An aspartate in a surface loop, next to a leucine, is the most distinctive residue of the site studied here. It belongs to a ubiquitin-like domain-containing protein from Bilateria, the target of an 86-residue helical minibinder. Every structure and every statement about binding below is computed rather than measured.

Target sequence: MVVRSTTMQIFVTGQTLHTLDVSNQDTVLDVKTRIAQLEGLLDCDLVLSCAGISLEDECILSESGVQDKCTLNVTSRLLGGKVHGSLARAGKVRGQTPKVSAT

Starting binder: SDENISLEEAIARLARFLESLPAEDQAAVADVRAAIRRVGSVRDGLEALRRFHAAVRRHPDIFRRRAAETIRINLNYYNLKRRYRQ

Folding the sequences together gives this model.
Amino acid sequence: MVVRSTTMQIFVTGQTLHTLDVSNQDTVLDVKTRIAQLEGLLDCDLVLSCAGISLEDECILSESGVQDKCTLNVTSRLLGGKVHGSLARAGKVRGQTPKVSAT
Amino acid sequence: SDENISLEEAIARLARFLESLPAEDQAAVADVRAAIRRVGSVRDGLEALRRFHAAVRRHPDIFRRRAAETIRINLNYYNLKRRYRQ
């Protein structure tokens, strides 16, 4: 299969709005890296999303549904993935409280 | 299925990046290089990546000059940390 690289323009909302010229063969990681460089974020955990759907770093933009003039969103994960790496389950409030003790 | 970077490859890339730093910057990453030499488990590998992340926070001037590589290593660290979360 012959894959054609094309240039497209995307809009990425991070700390500010960025307008990027990218190749449709760039990866999500490439875009995250460019935004992190533009925003001076050397060490942040970033999520790139399109229409509320998080994109995987290794995915190619054209295969992720990203098209010319799309708007993407970049956010930083506040928790860094380690704040609650404990075995305790925070969501185990009594979802099964006895429903009935007949009162 | 697209390939997510393996921990082994992430460590190899980190090691090559650290070797590429100028001699005057090597002291800032000495603990990271030592951690890489001791990697024998997933926990050891994640610890080496964590130490690199901490070194970046301590020495932003060094790593800002190599921002793209630094950012990619730290983004891969976060992905691997989530993959191996226990």

The aspartate is target D43, and its neighbour is L42. The binder's third helix meets this loop through H53, V56 and R57. Its fifth helix lays I71 and L75 against the target helix spanning L29 to Q37, while R72, N74, Y78, N79 and R82 make polar contacts nearby. Each round applies its replacements together to the best design so far.

With A67V/I71A installed in round 1, the binder is predicted to be far inferior. No reliable complex emerges. Binder I71 rests against target T33, A36, Q37 and L42, and alanine probably leaves that patch underfilled. Valine also adds bulk at position 67, which only grazes Q37 and L42.

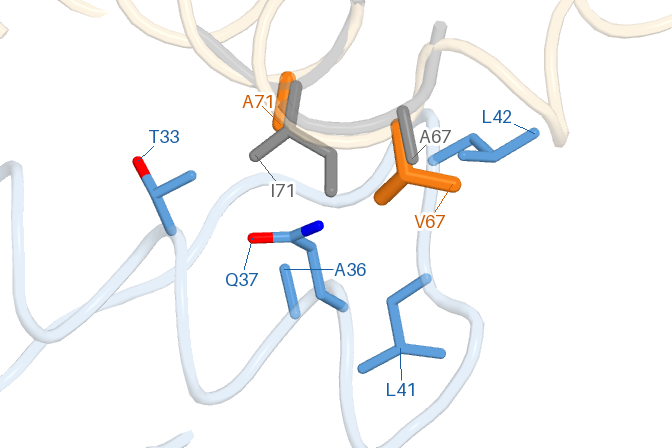
I71A and A67V, overlaid on the earlier pose near target T33, A36, Q37 and L42, with old side chains gray, new ones orange and target residues blue. Here and below, any dashes link polar atoms that lie close in one sampled model; some don't hold up in repeat predictions, and the text doesn't count them.

As long as round 2's R64E/I71R/L75R/K81A is included, the binder is expected to fall far short of the starting design. Its placement becomes uncertain. Arginines displace both I71 and L75, the latter from beside target L29, K32 and L46. Burying charge against these largely nonpolar surfaces is a plausible cost.

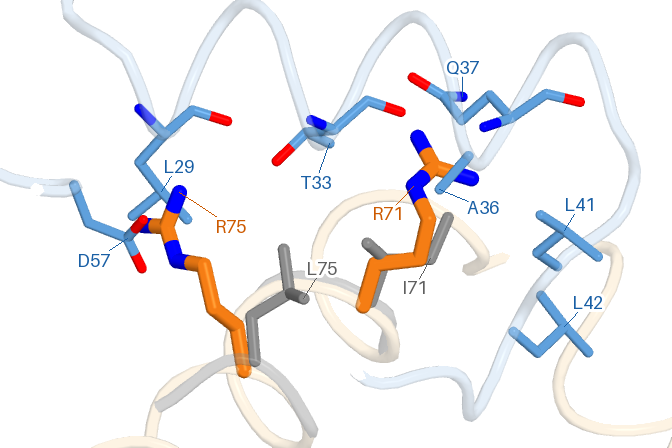
I71R and L75R, overlaid on the earlier pose near target L29, T33, A36 and L42.

According to the structural model, R72N/N74L in round 3 sharply decreases binding. Binder R72 forms a salt bridge with target D30, and binder N74 hydrogen-bonds to the L42 backbone. Asparagine lacks the charge for the former and leucine the polar group for the latter, so either could explain why no dependable pose remains.

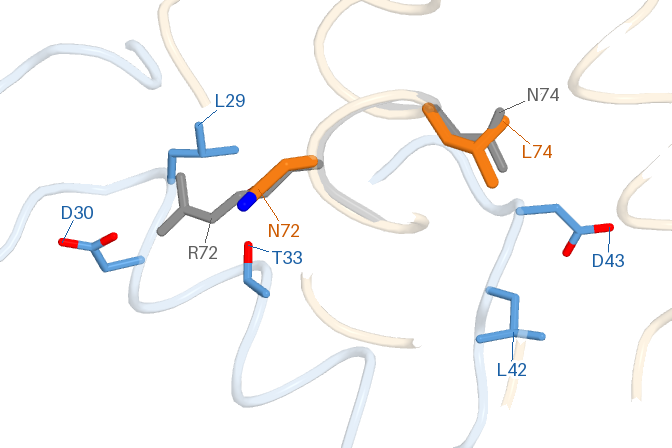
R72N and N74L, overlaid on the earlier pose near target D30, L42 and D43.

Taken as a pair, H53R/Q86I in round 4 appears to favor predicted binding, and both replacements are carried forward. Binder H53 hydrogen-bonds to the backbone of target D43, whereas arginine forms a salt bridge with its carboxylate. Binder Y78 keeps a hydrogen bond to D43, though no longer to the backbone. Position 86 has no lasting target contact, so the new charge pair is the likelier contributor in this setting.

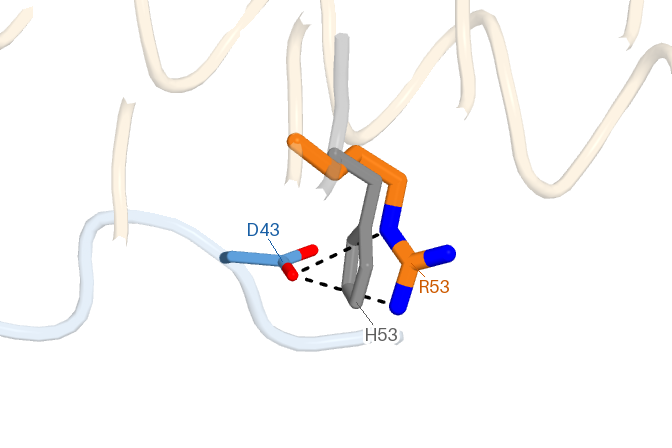
H53R beside target D43.

In silico, the affinity of round 5's A67R/A68E/I71L/R82K variant declines steeply relative to the best design so far. The model cannot place it reliably. Leucine branches differently from I71, positions 67 and 68 gain long charged side chains beside target Q37, and lysine may not reproduce the salt bridge from R82 to target D45. These effects cannot be separated.

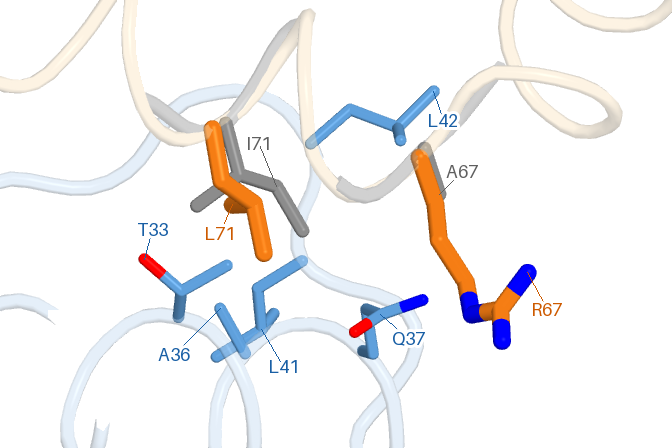
I71L and A67R, overlaid on the earlier pose near target T33, A36, Q37 and L42.

The R53Y/T70Y variant of round 6 is predicted to lose much of its affinity. Tyrosine cannot maintain the salt bridge from binder R53 to target D43, and a second ring arrives where T70 only brushes L42. Crowding of the loop is possible, but there is no trustworthy pose in which to check it.

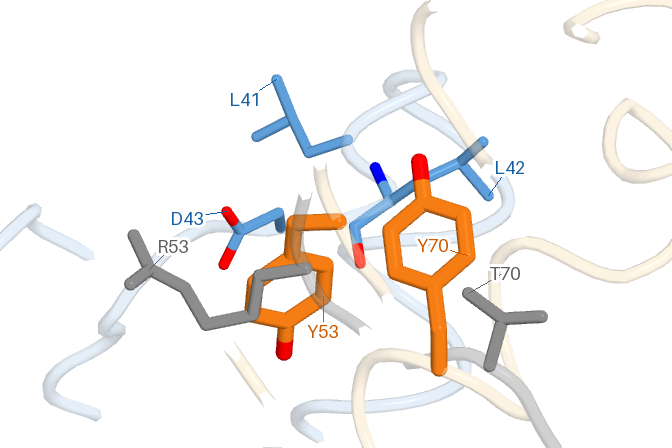
R53Y and T70Y, overlaid on the earlier pose near target L42 and D43.

With R53L/R64M/A68S/I71Y installed in round 7, the binder is modelled as superior and becomes the best design so far. Binder Y71 keeps the contacts with target T33, A36 and L42, gives up Q37 and reaches K32 and L46. M64 settles against G40 and L42, while S68 stays peripheral. L53 lies against D43 without a salt bridge, so that charge pair is dispensable here.

The pose shifts, bringing binder A67 onto target L42 and drawing V56 away from it. Broader nonpolar coverage may explain the gain, although no replacement can be credited alone.

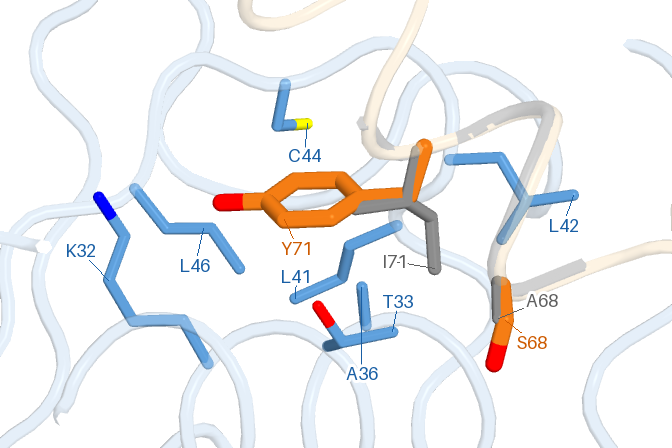
I71Y and A68S near target K32, T33, A36, L42 and L46, with the old binder overlaid on the new pose.

As long as round 8's E3R/S68R/N74R/R82K is included, the binder is expected to trail the best design so far by a wide margin. No convincing complex forms. Reversing the charge of binder E3 ought to ease repulsion from target E56 and D57. However, arginine at 74 may be too long to preserve the hydrogen bond to the L42 backbone, and the R82 salt bridge is again at risk.

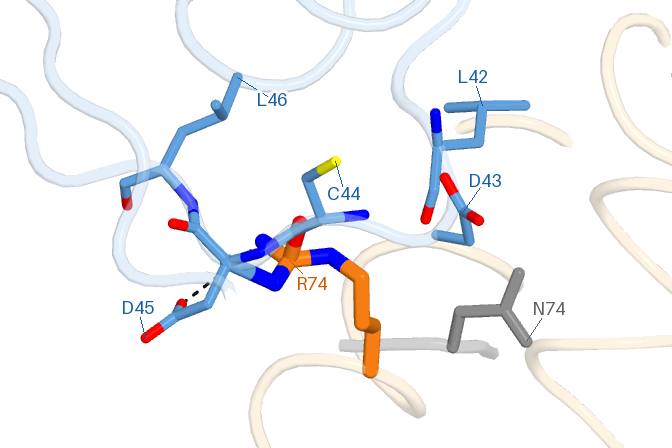
N74R beside target L42, D43, C44, D45 and L46.

According to the structural model, R38K/D61E/M64R/Y71Q in round 9 greatly decreases binding. The binder has no well-defined position. Its residues 38 and 61 make no steady contact, and arginine at 64 is present in earlier well-placed designs. Suspicion therefore falls on glutamine at 71, a polar substitute for the ring that covers target A36, L42 and L46.

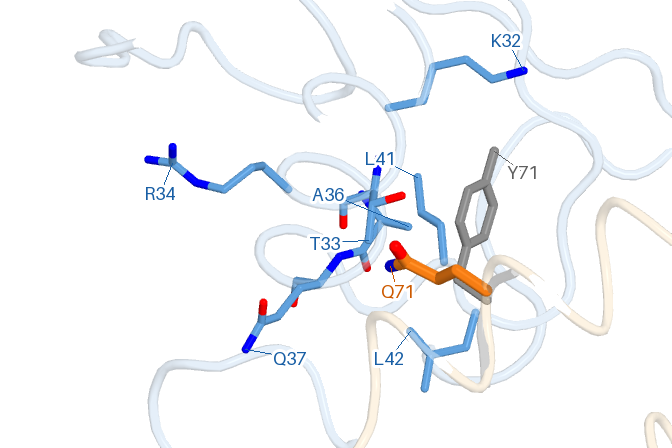
Y71Q, overlaid on the earlier pose near target K32, T33, A36 and L42.

Taken together, D2Y/L53A/V56L/R58H in round 10 appears to disfavor predicted binding strongly. Binder Y2 gains contact with target L29 and D57, and L56 with L42 and D43, while position 58 stays clear of the target. Against this, A53 scarcely reaches D43 and binder R72 loses a hydrogen bond to T33. The contacts do not readily explain so large a decline.

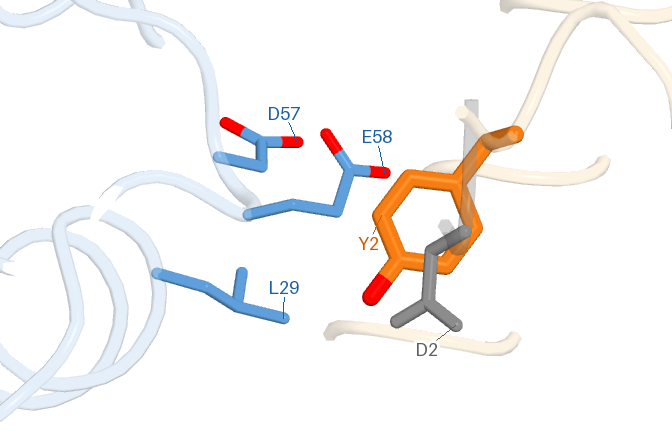
D2Y beside target L29, D57 and E58.

In silico, the affinity of round 11's N4Q/M64R/Y71I/L75F variant improves on the best design so far, and the set is retained. Binder L75 makes only glancing contacts in the preceding design, whereas F75 sits against target L29, K32 and L46. The restored I71 covers T33, A36, Q37 and L42, Q4 reaches E58, and R64 largely withdraws from the loop.

As the pose shifts, binder V56 regains target L42 and N79 its hydrogen bond to D57, while A67 and T70 leave L42. One reading is that the ring at 75 takes over the K32 and L46 surface from Y71, leaving isoleucine the adjoining patch.

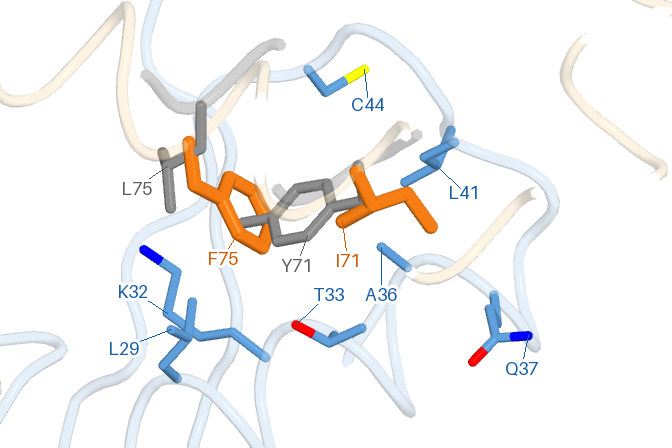
Y71I and L75F beside target L29, K32, T33, A36 and Q37.

The A27R/S68E/R72N/F75R variant of round 12 is predicted to lose affinity heavily. It finds no reliable pose. Arginine at 75 brings charge to target L29 and L46, close to the likewise positive K32. Asparagine at 72 also forfeits the D30 salt bridge and probably the reach to L29 and T33.

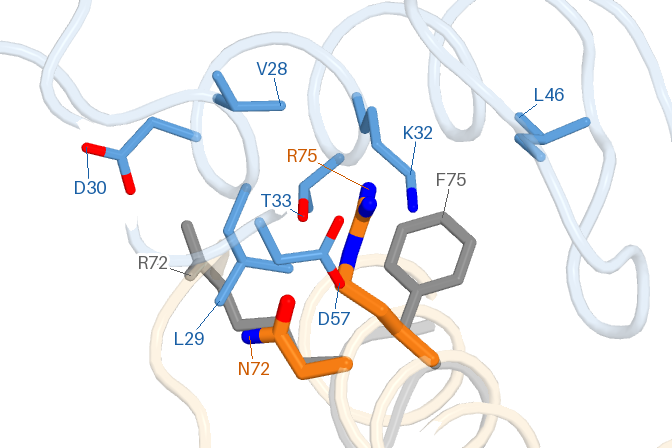
F75R and R72N, overlaid on the earlier pose near target L29, D30, K32 and L46.

With L53I/R64N/N79F/K81E installed in round 13, the binder is predicted to be much inferior. Its docking is unresolved. Phenylalanine at 79 cannot hydrogen-bond to target D57, and isoleucine at 53 changes the shape presented to D43. Binder positions 64 and 81 have little or no target contact, making them less likely causes.

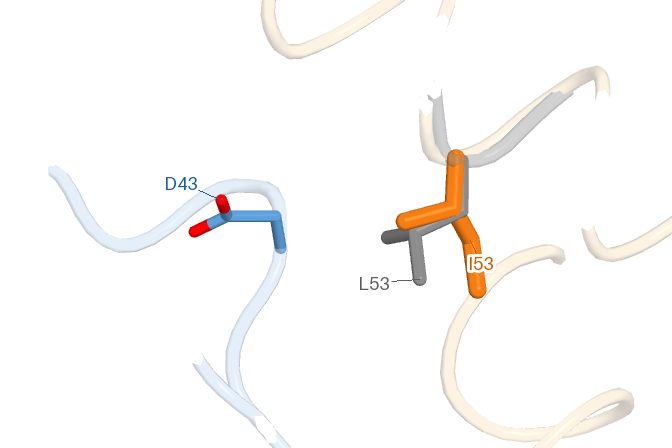
L53I, overlaid on the earlier pose near target D43.

As long as round 14's R57E/I71F is included, the binder is expected to underperform the best design so far severely. No credible complex results. Glutamate at binder position 57 would turn a salt bridge with target D43 into repulsion. Phenylalanine at 71 might crowd F75, although the tyrosine of round 7 shows that a ring can fit there alongside L75.

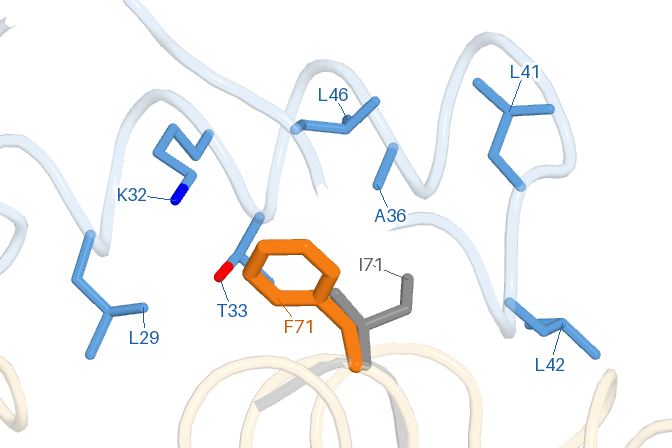
I71F, overlaid on the earlier pose near target T33, A36, L42 and L46.

According to the structural model, F63R/N74L in round 15 decreases binding drastically. The placement is again uncertain. Leucine at 74 removes the hydrogen bond to the backbone of target L42, as in round 3. Binder F63 only skims L42, but exchanging its ring for a charge could also disturb the binder's own fold.

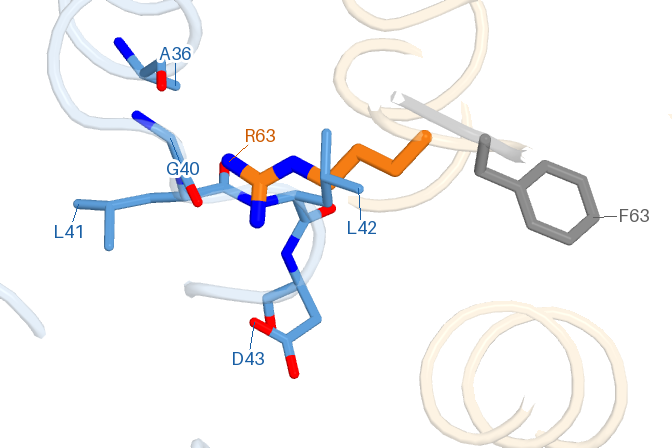
F63R, overlaid on the earlier pose near target G40, L41, L42 and D43.

Taken as a set, Q4N/L53R/A67R/S68D in round 16 appears to disfavor predicted binding markedly. The binder adopts a different pose. Its R53 forms a salt bridge with target D43 and reaches L29 and T33, and R67 leaves Q37 for L42 and the G40 backbone. Positions 4 and 68 lose contact. Arginine at 53, part of the gain in round 4, thus guarantees nothing once its surroundings change.

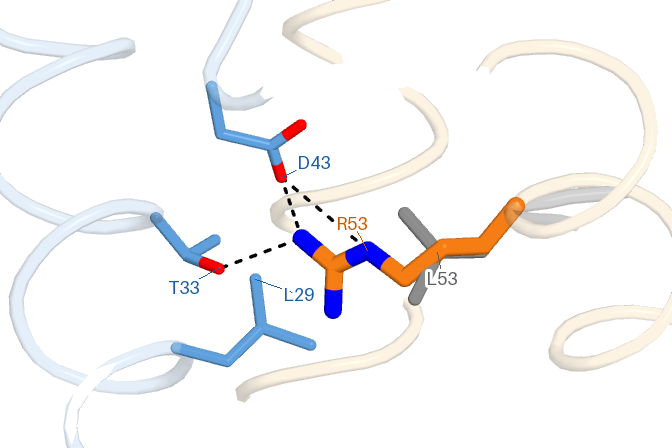
L53R near target L29, T33 and D43, with the old binder overlaid on the new pose.

In silico, the affinity of round 17's R65N/S68E/I71Q/R72N variant drops far below that of the best design so far. No pose is dependable. Glutamine again makes binder position 71 polar against target A36 and L42, and asparagine again removes the charge that pairs with D30. Both have accompanied earlier losses, though neither is tested alone.

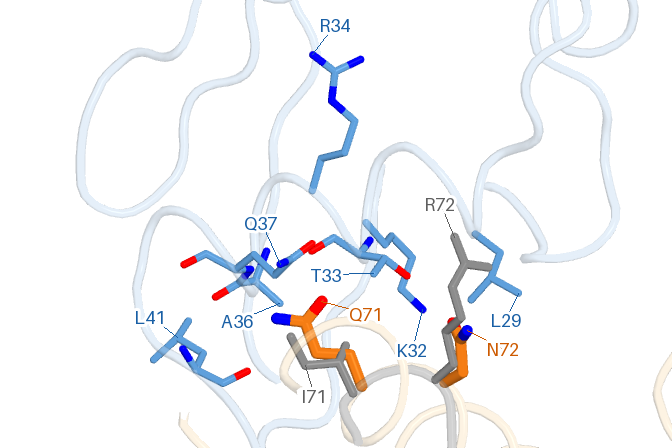
I71Q and R72N, overlaid on the earlier pose near target L29, T33, A36 and Q37.

The I5R/V56A/F75L/N79Q variant of round 18 is predicted to lose a great deal of affinity. The pose shifts, and binder A56 no longer reaches target L42. Q79 still touches D57 but hydrogen-bonds to E58, which binder Q4 leaves. L75 meets the same residues as F75, and position 5 meets none. Thinner nonpolar packing may be responsible.

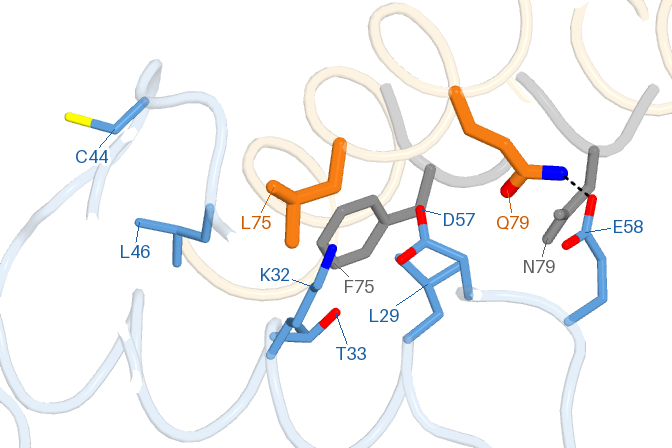
F75L and N79Q beside target L29, K32, L46, D57 and E58.

The best design overall is that of round 11. It differs from the start by N4Q/H53L/A68S/L75F/Q86I, has a confidently modelled interface and is predicted to bind far better.

Final binder: SDEQISLEEAIARLARFLESLPAEDQAAVADVRAAIRRVGSVRDGLEALRRFLAAVRRHPDIFRRRASETIRINFNYYNLKRRYRI

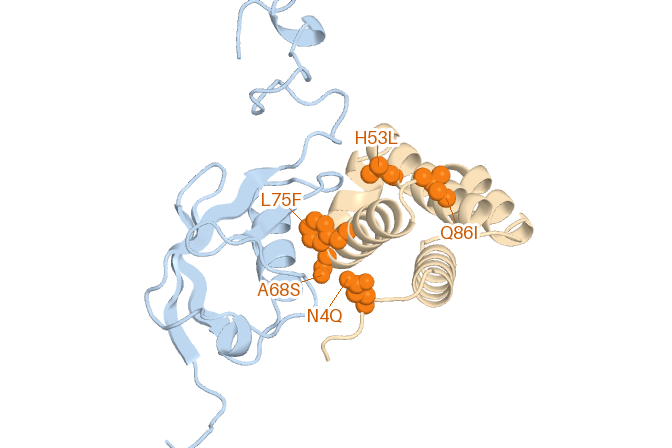
The whole final complex, with the target pale blue, the binder pale orange and side chains that differ from the start as orange spheres.

For this target, the predictions favor a nonpolar centre on the binder's fifth helix: isoleucine at 71 against target T33, A36, Q37 and L42, and phenylalanine at 75 against L29, K32 and L46. Tyrosine at 71 with leucine at 75 is an alternative. On the third helix, valine at 56 meets L42 and leucine at 53 meets D43.

Around this centre, the models favor positive charges facing the target's aspartates, with binder R57 at D43, R72 at D30 and R82 at D45. They also retain hydrogen bonds from binder N74 and Y78 to the backbone of the L42 and D43 loop, and from N79 to D57. Since every round combines replacements, the cautions are inferences. The predictions argue against charged or strongly polar amide side chains at 71, a charge at 75, alanine at 53, 56 or 71, an acid facing D43, long charged residues at 67 or 68, and the loss of the polar contacts at 72, 74 and 79.